Interviewer: The target is a DUF7716 domain-containing protein from the Burkholderia cepacia complex, and the binder is a 75-residue minibinder.

Target sequence: MPSVDFKNRTCTIDDFIALVRAKADRAEGYDPTCLYDVYGEDTDGDDFRVAQTIYVGDTVQVDDDDRAIYPEPVSALGYVFRYSCEHFQDVVDLACRQKPDASIEDIVRCLNHFGRYDDFLDLDAGPSPE

Starting binder: EERERRRRKELIFRLILKGLPDYRVVHLRVPPGAELARVRIRRRDAPDDDEYDEVIEVTDDREEFLAVLDEVRRR

The predicted pose of the binder on its target:
Amino acid sequence: MPSVDFKNRTCTIDDFIALVRAKADRAEGYDPTCLYDVYGEDTDGDDFRVAQTIYVGDTVQVDDDDRAIYPEPVSALGYVFRYSCEHFQDVVDLACRQKPDASIEDIVRCLNHFGRYDDFLDLDAGPSPE
Amino acid sequence: EERERRRRKELIFRLILKGLPDYRVVHLRVPPGAELARVRIRRRDAPDDDEYDEVIEVTDDREEFLAVLDEVRRR
């Protein structure tokens, strides 16, 4: 069970990143009941901004006709799918593994880079001794 | 367009997880304008090492997409 009640509400991306970084958004092992999706404003630019309001909640459903079904609160906000929990978690975890003191700004840059280019941004590309 | 590309990635991701619940999607690459999406998957019970990653390619054609998933399930 996740250690905090974070689903089906809005929050800032900053607060949510901190929760994900602490792994408070996930069970110790794989648990399909703990899945979530991250939704945000439907803008032509896909980039998150520091302090942006997001909605974190129930996952997008797909019917037998391959149609996406958003949770009602997401539709009421006019929000769209932005990130799965697994990719959000992977990006945050990879950023922190490379740079344990990564800032919120660093992690937002990683999220935006991954979303735009399908590649992970190398935050700590300092000189390699060998 | 970024909106359309994002929605295509979202759909592919969700369909793979629905059809392959024993796998996680490590990486999904959808180049702009490409007919094929490249998906890197790993069994959930495998070690966290890219040696255990498999790459599949999927299209927007539902029958072809489902056939790829069936092939993965059969191993």
């Amino acid at each position: 069970m996740p250690s905090v009640d974070f689903k089906n509400r809005t929050c800032t991306i900053d607060d949510f990143i901190a929760l994900v970084r602490a792994k408070a958004d996930r069970a110790e092992g794989y648990d399909p009941t703990c899945l979530y999706d991250v939704y945000g404003e439907d803008t032509d630019g896909d980039d998150f901004r520091v302090a942006q309001t997001i909605y974190v909640g129930d996952t997008v459903q797909v019917d037998d006709d391959d149609r996406a079904i958003y949770p009602e609160p997401v539709s009421a906000l006019g929000y769209v799918f932005r990130y799965s929990c697994e990719h959000f978690q992977d990006v945050v975890d990879l950023a922190c593994r490379q740079k344990p003191d990564a800032s919120i700004e660093d992690i937002v840059r990683c999220l935006n880079h991954f979303g735009r280019y399908d590649d992970f941004l190398d935050l700590d590309a300092g000189p390699s001794p060998e | 367009e970024e909106r359309e590309r994002r929605r295509r990635k979202e759909l592919i991701f969700r369909l793979i997880l629905k059809g392959l619940p024993d796998y996680r999607v490590v990486h999904l690459r959808v180049p702009p304008g490409a007919e094929l999406a490249r998906v890197r998957i790993r069994r959930r019970d495998a070690p966290d090492d890219d040696e255990y990653d498999e790459v599949i390619e999927v299209t927007d054609d539902r029958e072809e997409f489902l056939a790829v998933l069936d092939e993965v399930r059969r191993r």

What does the site look like?

Designer: It is rich in acidic residues, including the target's Asp42, Asp66, Glu86 and Asp118, with nonpolar surface at Val60, Val62 and Phe81. The binder meets it mainly through its first helix and first strand. All structures and binding outcomes here come from computation, not measurement. Each round makes substitutions in the best binder so far, called the reference.

Interviewer: The first round changes glutamate 1 to serine and leucine 17 to arginine. What happens?

Designer: The pair is predicted to improve binding greatly and becomes the reference. Leu17 has no stable contact, whereas Arg17 forms salt bridges with the target's Asp37 and Glu86 and rests against Thr59. Ser1 removes a negative charge near the target's Asp44. Both suit an acidic surface, but their contributions cannot be separated.

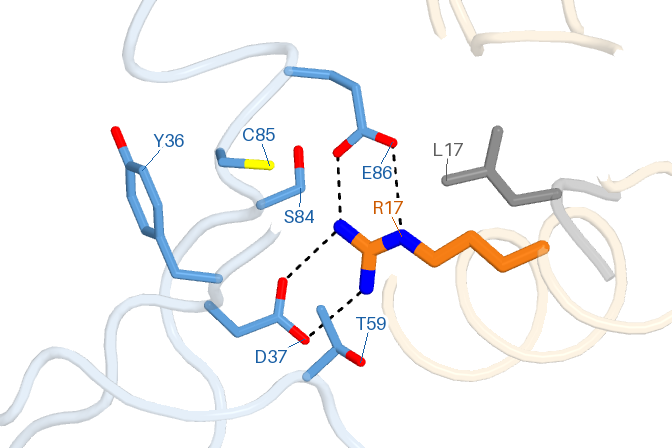
Leucine 17 to arginine, with the old side chain gray, the new one orange, and target residues including Asp37, Thr59 and Glu86 blue. Throughout, dashed lines are the polar contacts of just the one model drawn; the text follows the consensus of the predictions, so the two can differ.

Interviewer: What about arginine 3 to asparagine with lysine 9 to glutamine?

Designer: Together they are predicted to impair binding severely. In the reference, Arg3 pairs with the target's Asp42 and Asp44, and Lys9 with its Asp118. Removing both charges may be the cause, but the variant cannot be placed reliably on the target.

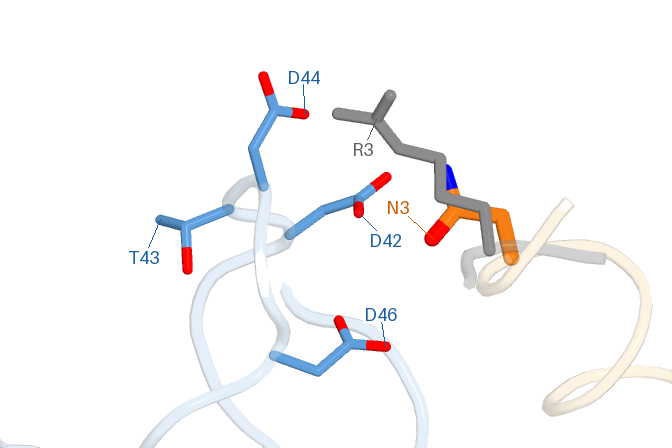
Arginine 3 to asparagine, beside target Asp42, Asp44 and Asp46.

Interviewer: And glutamate 10 to tyrosine with arginine 24 to asparagine?

Designer: This round is predicted to impair binding sharply. Glu10 hydrogen-bonds to the target's Tyr70, while Tyr10 bonds to the target backbone at Arg82 instead. The short, neutral Asn24 loses the salt bridge to the target's Asp90. Either substitution could be responsible.

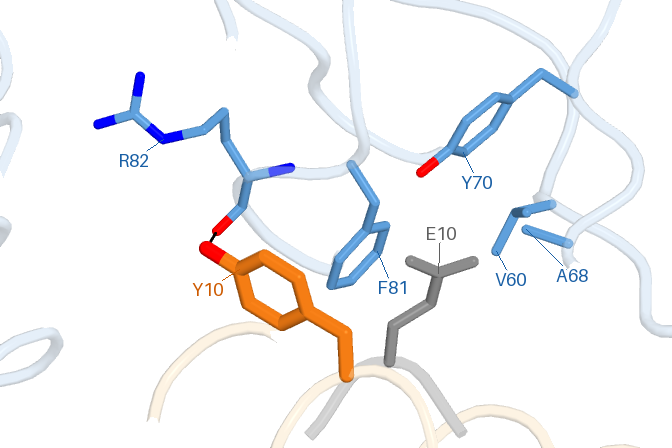
Glutamate 10 to tyrosine, among target Tyr70, Phe81 and Arg82.

Interviewer: How does valine 25 to histidine fare?

Designer: It is predicted to impair binding. Val25 only grazes the target's Glu86 and His87, while histidine lies against both and hydrogen-bonds to its Ser84. However, the binder's Arg5, Phe13 and Leu15 lose contacts, so accommodating the ring may disturb the helix.

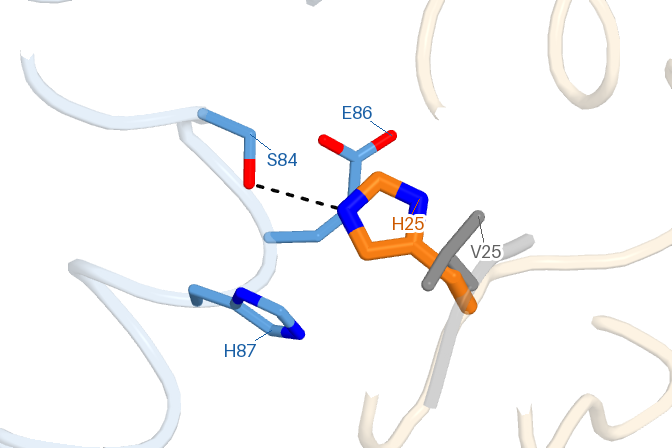
Valine 25 to histidine, near target Ser84, Glu86 and His87.

Interviewer: What does lysine 9 to asparagine do?

Designer: The prediction is that it impairs binding greatly. Lys9 combines a salt bridge to the target's Asp118 with a hydrogen bond to its Gly115 backbone. Asparagine manages only a hydrogen bond to Asp118, probably because it lacks both charge and reach.

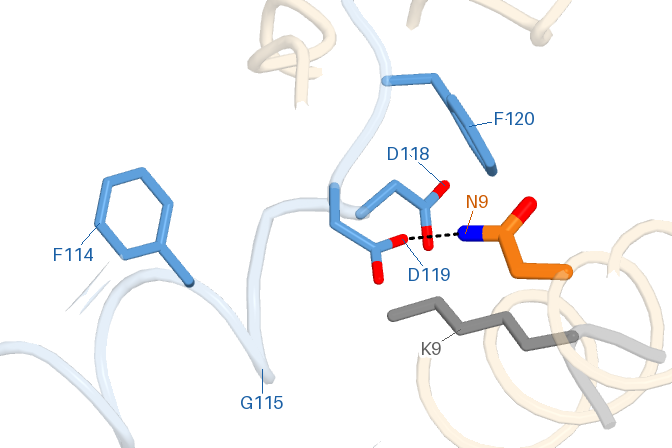
Lysine 9 to asparagine, with target Gly115 and Asp118.

Interviewer: And histidine 27 to serine?

Designer: That substitution is expected to impair binding. His27 sits against the target's Phe114 and hydrogen-bonds to its Asp118 backbone. Serine holds no lasting contact, suggesting that it is too small to span the gap.

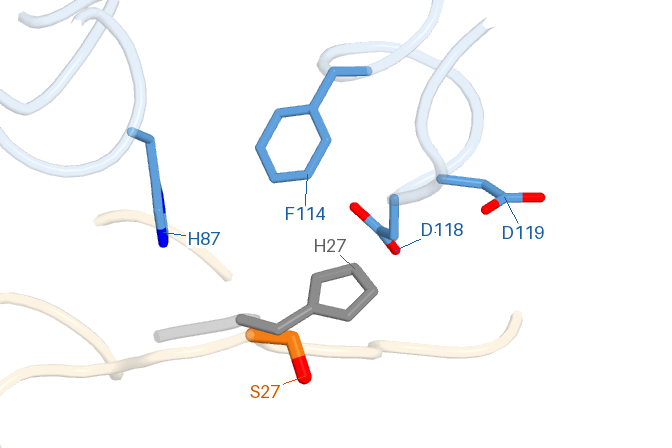
Histidine 27 to serine, near target Phe114 and Asp118.

Interviewer: What comes of arginine 24 to lysine?

Designer: Lysine is predicted to impair binding. Both residues form a salt bridge with the target's Asp90, so charge alone seems insufficient. Other contacts shift in both directions without clearly explaining the result.

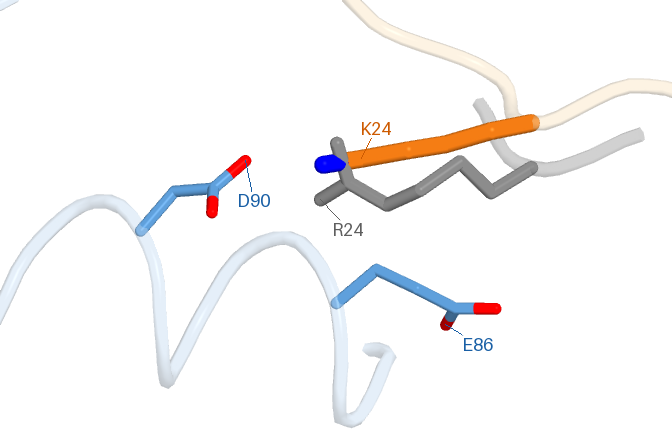
Arginine 24 to lysine, beside target Glu86 and Asp90.

Interviewer: And lysine 9 to arginine?

Designer: It is predicted to impair binding heavily. Arginine retains the salt bridge to the target's Asp118 but, like asparagine, misses the Gly115 backbone. The likely lesson is that lysine's compact charged tip can satisfy both partners at once.

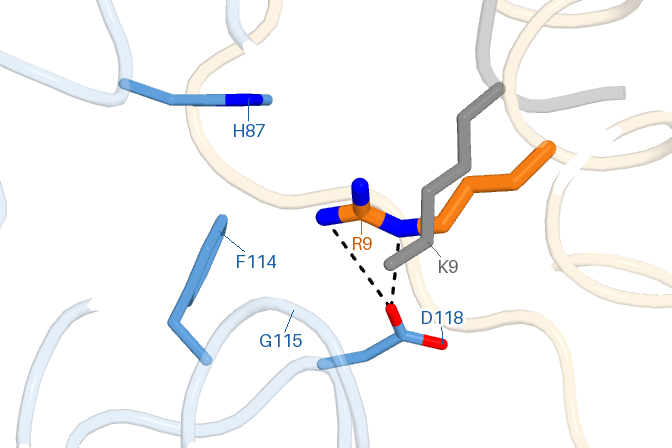
Lysine 9 to arginine, with target Phe114, Gly115 and Asp118.

Interviewer: How about arginine 5 to aspartate plus arginine 6 to proline?

Designer: These are expected to impair binding severely, and no dependable bound arrangement emerges. In the reference, Arg5 pairs with the target's Asp118, and Arg6 with its Asp42 and Asp46. Aspartate may be repelled here, and proline may distort the helix because it cannot donate a backbone hydrogen bond.

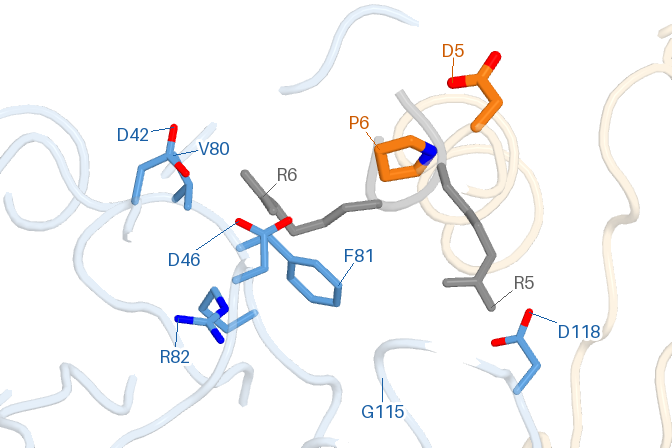
Arginine 5 to aspartate and arginine 6 to proline, near target Asp42, Asp46 and Asp118.

Interviewer: What happens with proline 31 to tyrosine?

Designer: Tyrosine is predicted to impair binding greatly. Pro31 merely brushes the target's Asp118, and Tyr31 finds no stable partner, so local contacts explain little. Proline's rigidity may help shape this binder loop.

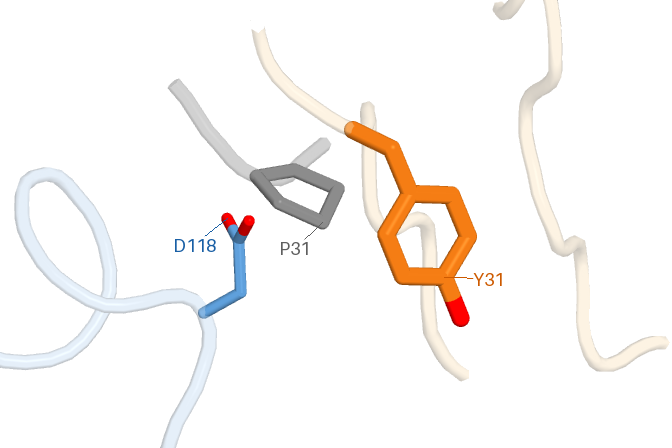
Proline 31 to tyrosine, beside target Asp118.

Interviewer: And arginine 3 to tyrosine with proline 31 to arginine?

Designer: The combination is predicted to impair binding. Arg31 gains a salt bridge to the target's Asp119 and a hydrogen bond to its Tyr117 backbone, but Tyr3 gives up the bridges to its Asp42 and Asp44. The gains apparently fail to offset losing Arg3, Pro31 or both.

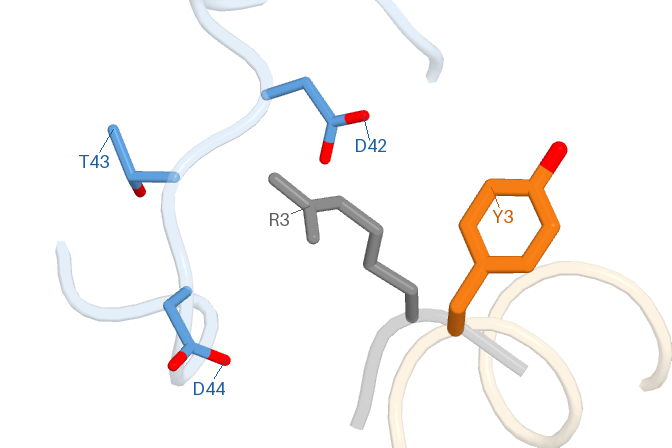
Arginine 3 to tyrosine, near target Asp42, Thr43 and Asp44.

Interviewer: What does glycine 19 to tyrosine do?

Designer: It is predicted to improve binding and is carried into the reference. Gly19, in the first helix, has no persistent contact, while tyrosine leans on the target's Asp66 and hydrogen-bonds to it. Replacing flexible glycine may also steady the helix.

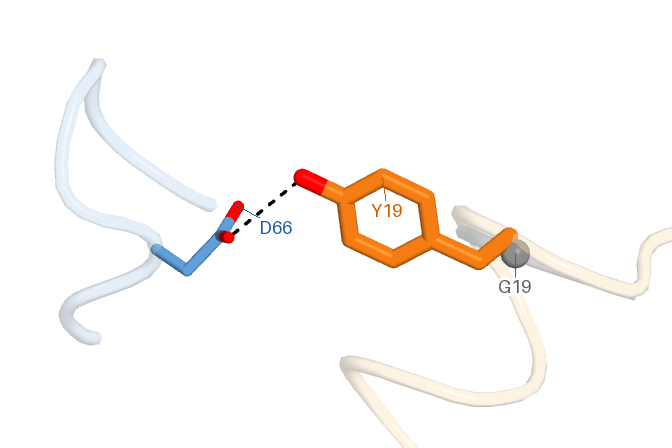
Glycine 19 to tyrosine, beside target Asp66.

Interviewer: And leucine 15 to arginine?

Designer: Predicted binding is essentially unchanged, so the reference keeps leucine. Packing against the target's Asp66 gives way to a salt bridge, but the binder's Lys18 loses its own bridge to that aspartate. One charge pair may simply replace another.

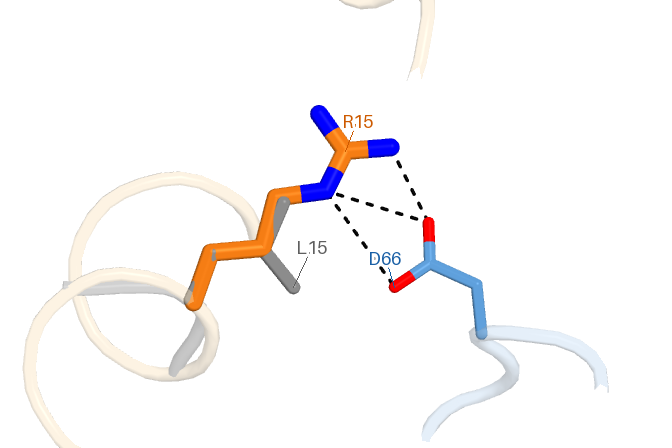
Leucine 15 to arginine, with target Asp66.

Interviewer: How does arginine 62 to tyrosine compare?

Designer: It is predicted to leave binding about the same and is not kept. From the second helix, Arg62 contacts the target's Asp65 and forms a salt bridge with its Asp66. Tyrosine still touches Asp66 and hydrogen-bonds to it, which seems an adequate exchange.

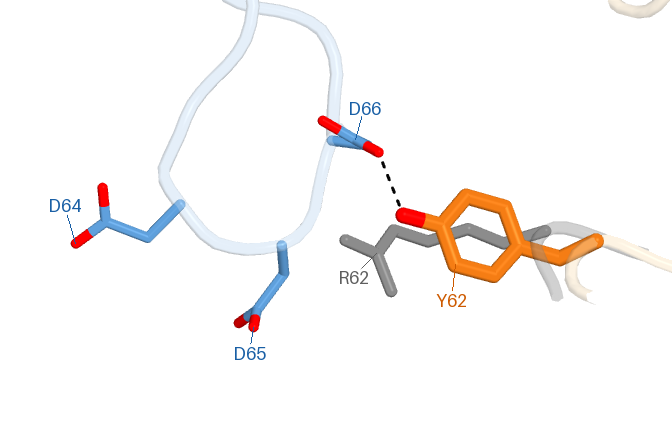
Arginine 62 to tyrosine, near target Asp64, Asp65 and Asp66.

Interviewer: What about arginine 3 to leucine with tyrosine 19 to phenylalanine?

Designer: This round is predicted to impair binding sharply. Leu3 cannot make the salt bridges to the target's Asp42 and Asp44. Phe19 lacks tyrosine's hydroxyl and loses hold of the target's Asp66. Both remove polar contacts, so neither can take the blame alone.

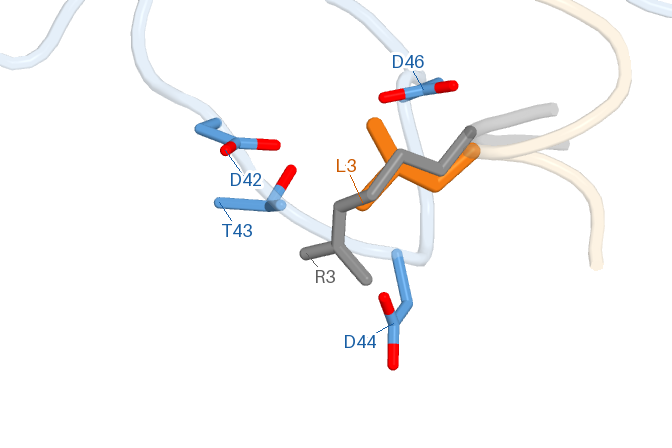
Arginine 3 to leucine, beside target Asp42, Asp44 and Asp46.

Interviewer: And arginine 5 to histidine?

Designer: Histidine is expected to impair binding greatly. Arg5 hydrogen-bonds to the target backbone at Gly115 and Arg116 while forming a salt bridge with Asp118. His5 offers only a hydrogen bond to that aspartate, probably because it is shorter and mostly uncharged.

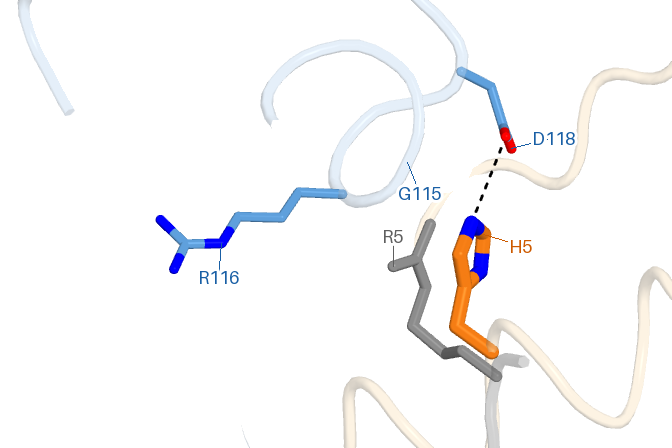
Arginine 5 to histidine, with target Gly115, Arg116 and Asp118.

Interviewer: What follows from phenylalanine 13 to arginine?

Designer: It is predicted to impair binding severely. The Phe13 ring nestles against the target's Ser84, Glu86 and His87, and arginine leaves that patch for its Phe81. Even beside an acidic residue, a flat aromatic face seems more useful here than a positive charge.

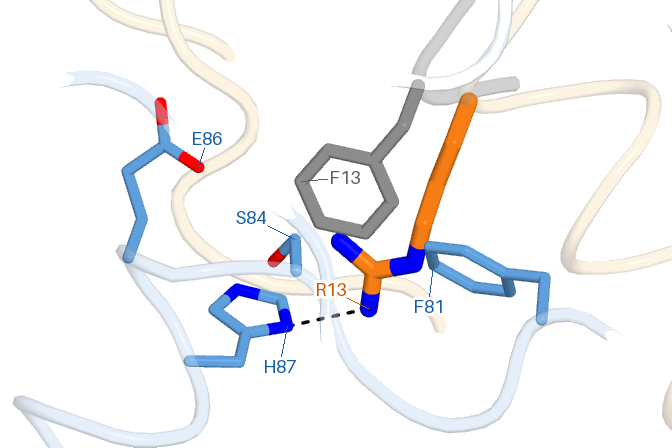
Phenylalanine 13 to arginine, among target Phe81, Ser84, Glu86 and His87.

Interviewer: How about arginine 6 to valine with arginine 14 to leucine?

Designer: Together they are predicted to impair binding. Val6 loses the salt bridges to the target's Asp42 and Asp46, along with packing from Val80 to Arg82. Leu14 rests on the target's Val60 and Val62 but drops a hydrogen bond to its Asp66 backbone. The losses at position 6 look costlier, though this round does not isolate them.

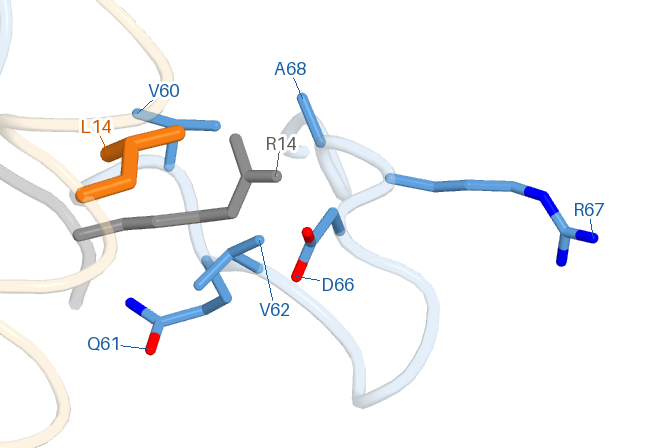
Arginine 14 to leucine, near target Val60, Val62 and Asp66.

Interviewer: And arginine 14 to alanine?

Designer: Alanine is predicted to improve binding, and this variant becomes the reference. Arg14 stretches along the target's Val62, Arg67 and Ala68 and bonds to its Asp66 backbone, whereas Ala14 tucks against its Val60 and Val62. A small, helix-favoring residue plausibly suits this nonpolar patch. Leucine reaches the same valines, but its own effect is obscured by the accompanying substitution.

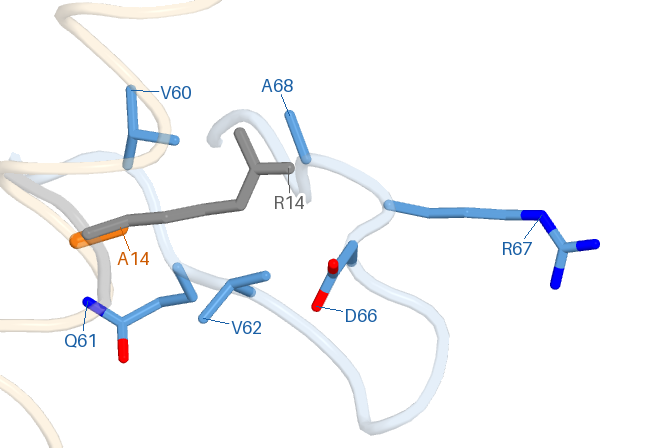
Arginine 14 to alanine, near target Val60, Val62 and Ala68.

Interviewer: Which design ranks best overall?

Designer: The one combining glutamate 1 to serine, arginine 14 to alanine, leucine 17 to arginine and glycine 19 to tyrosine. It is predicted to bind far better than the start, and its interface is modelled with confidence. Tyr19 no longer shows a stable target contact in this complex, so the reason for its benefit remains uncertain.

Final binder: SERERRRRKELIFALIRKYLPDYRVVHLRVPPGAELARVRIRRRDAPDDDEYDEVIEVTDDREEFLAVLDEVRRR

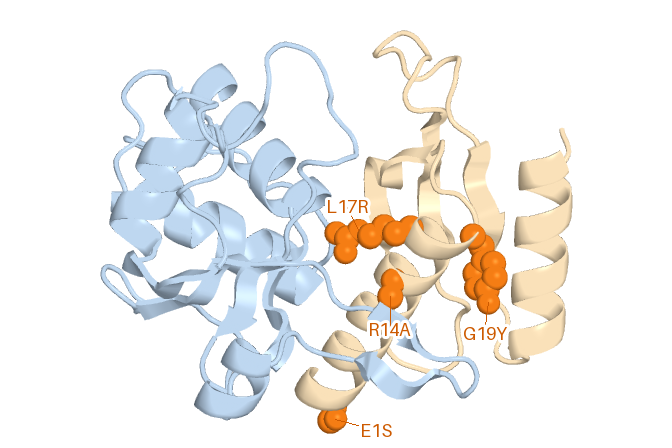
The whole final complex, with the target pale blue, the binder pale orange and the side chains that differ from the start as orange spheres.

Interviewer: So what does this target want from a binder?

Designer: The predictions favor long, positive side chains on the first helix, aimed at particular acidic groups. The binder's Arg5 and Lys9 have the clearest support, each engaging both the target's Asp118 and nearby backbone. Arginines at 3, 6 and 17 also appear favored, though that evidence comes from paired substitutions, as it does for Ser1 and Glu10.

Among those charges, the binder does best with an aromatic ring at 13, a small nonpolar residue at 14 and tyrosine at 19. Beyond the helix, the predictions favor Arg24 facing the target's Asp90, His27 against its Phe114, and the binder's original Val25 and Pro31. Positions 15 and 62 tolerate the alternatives tried.

They argue against shortening or neutralizing the charged anchors, treating lysine and arginine as interchangeable, and placing positive charge where a ring already fits.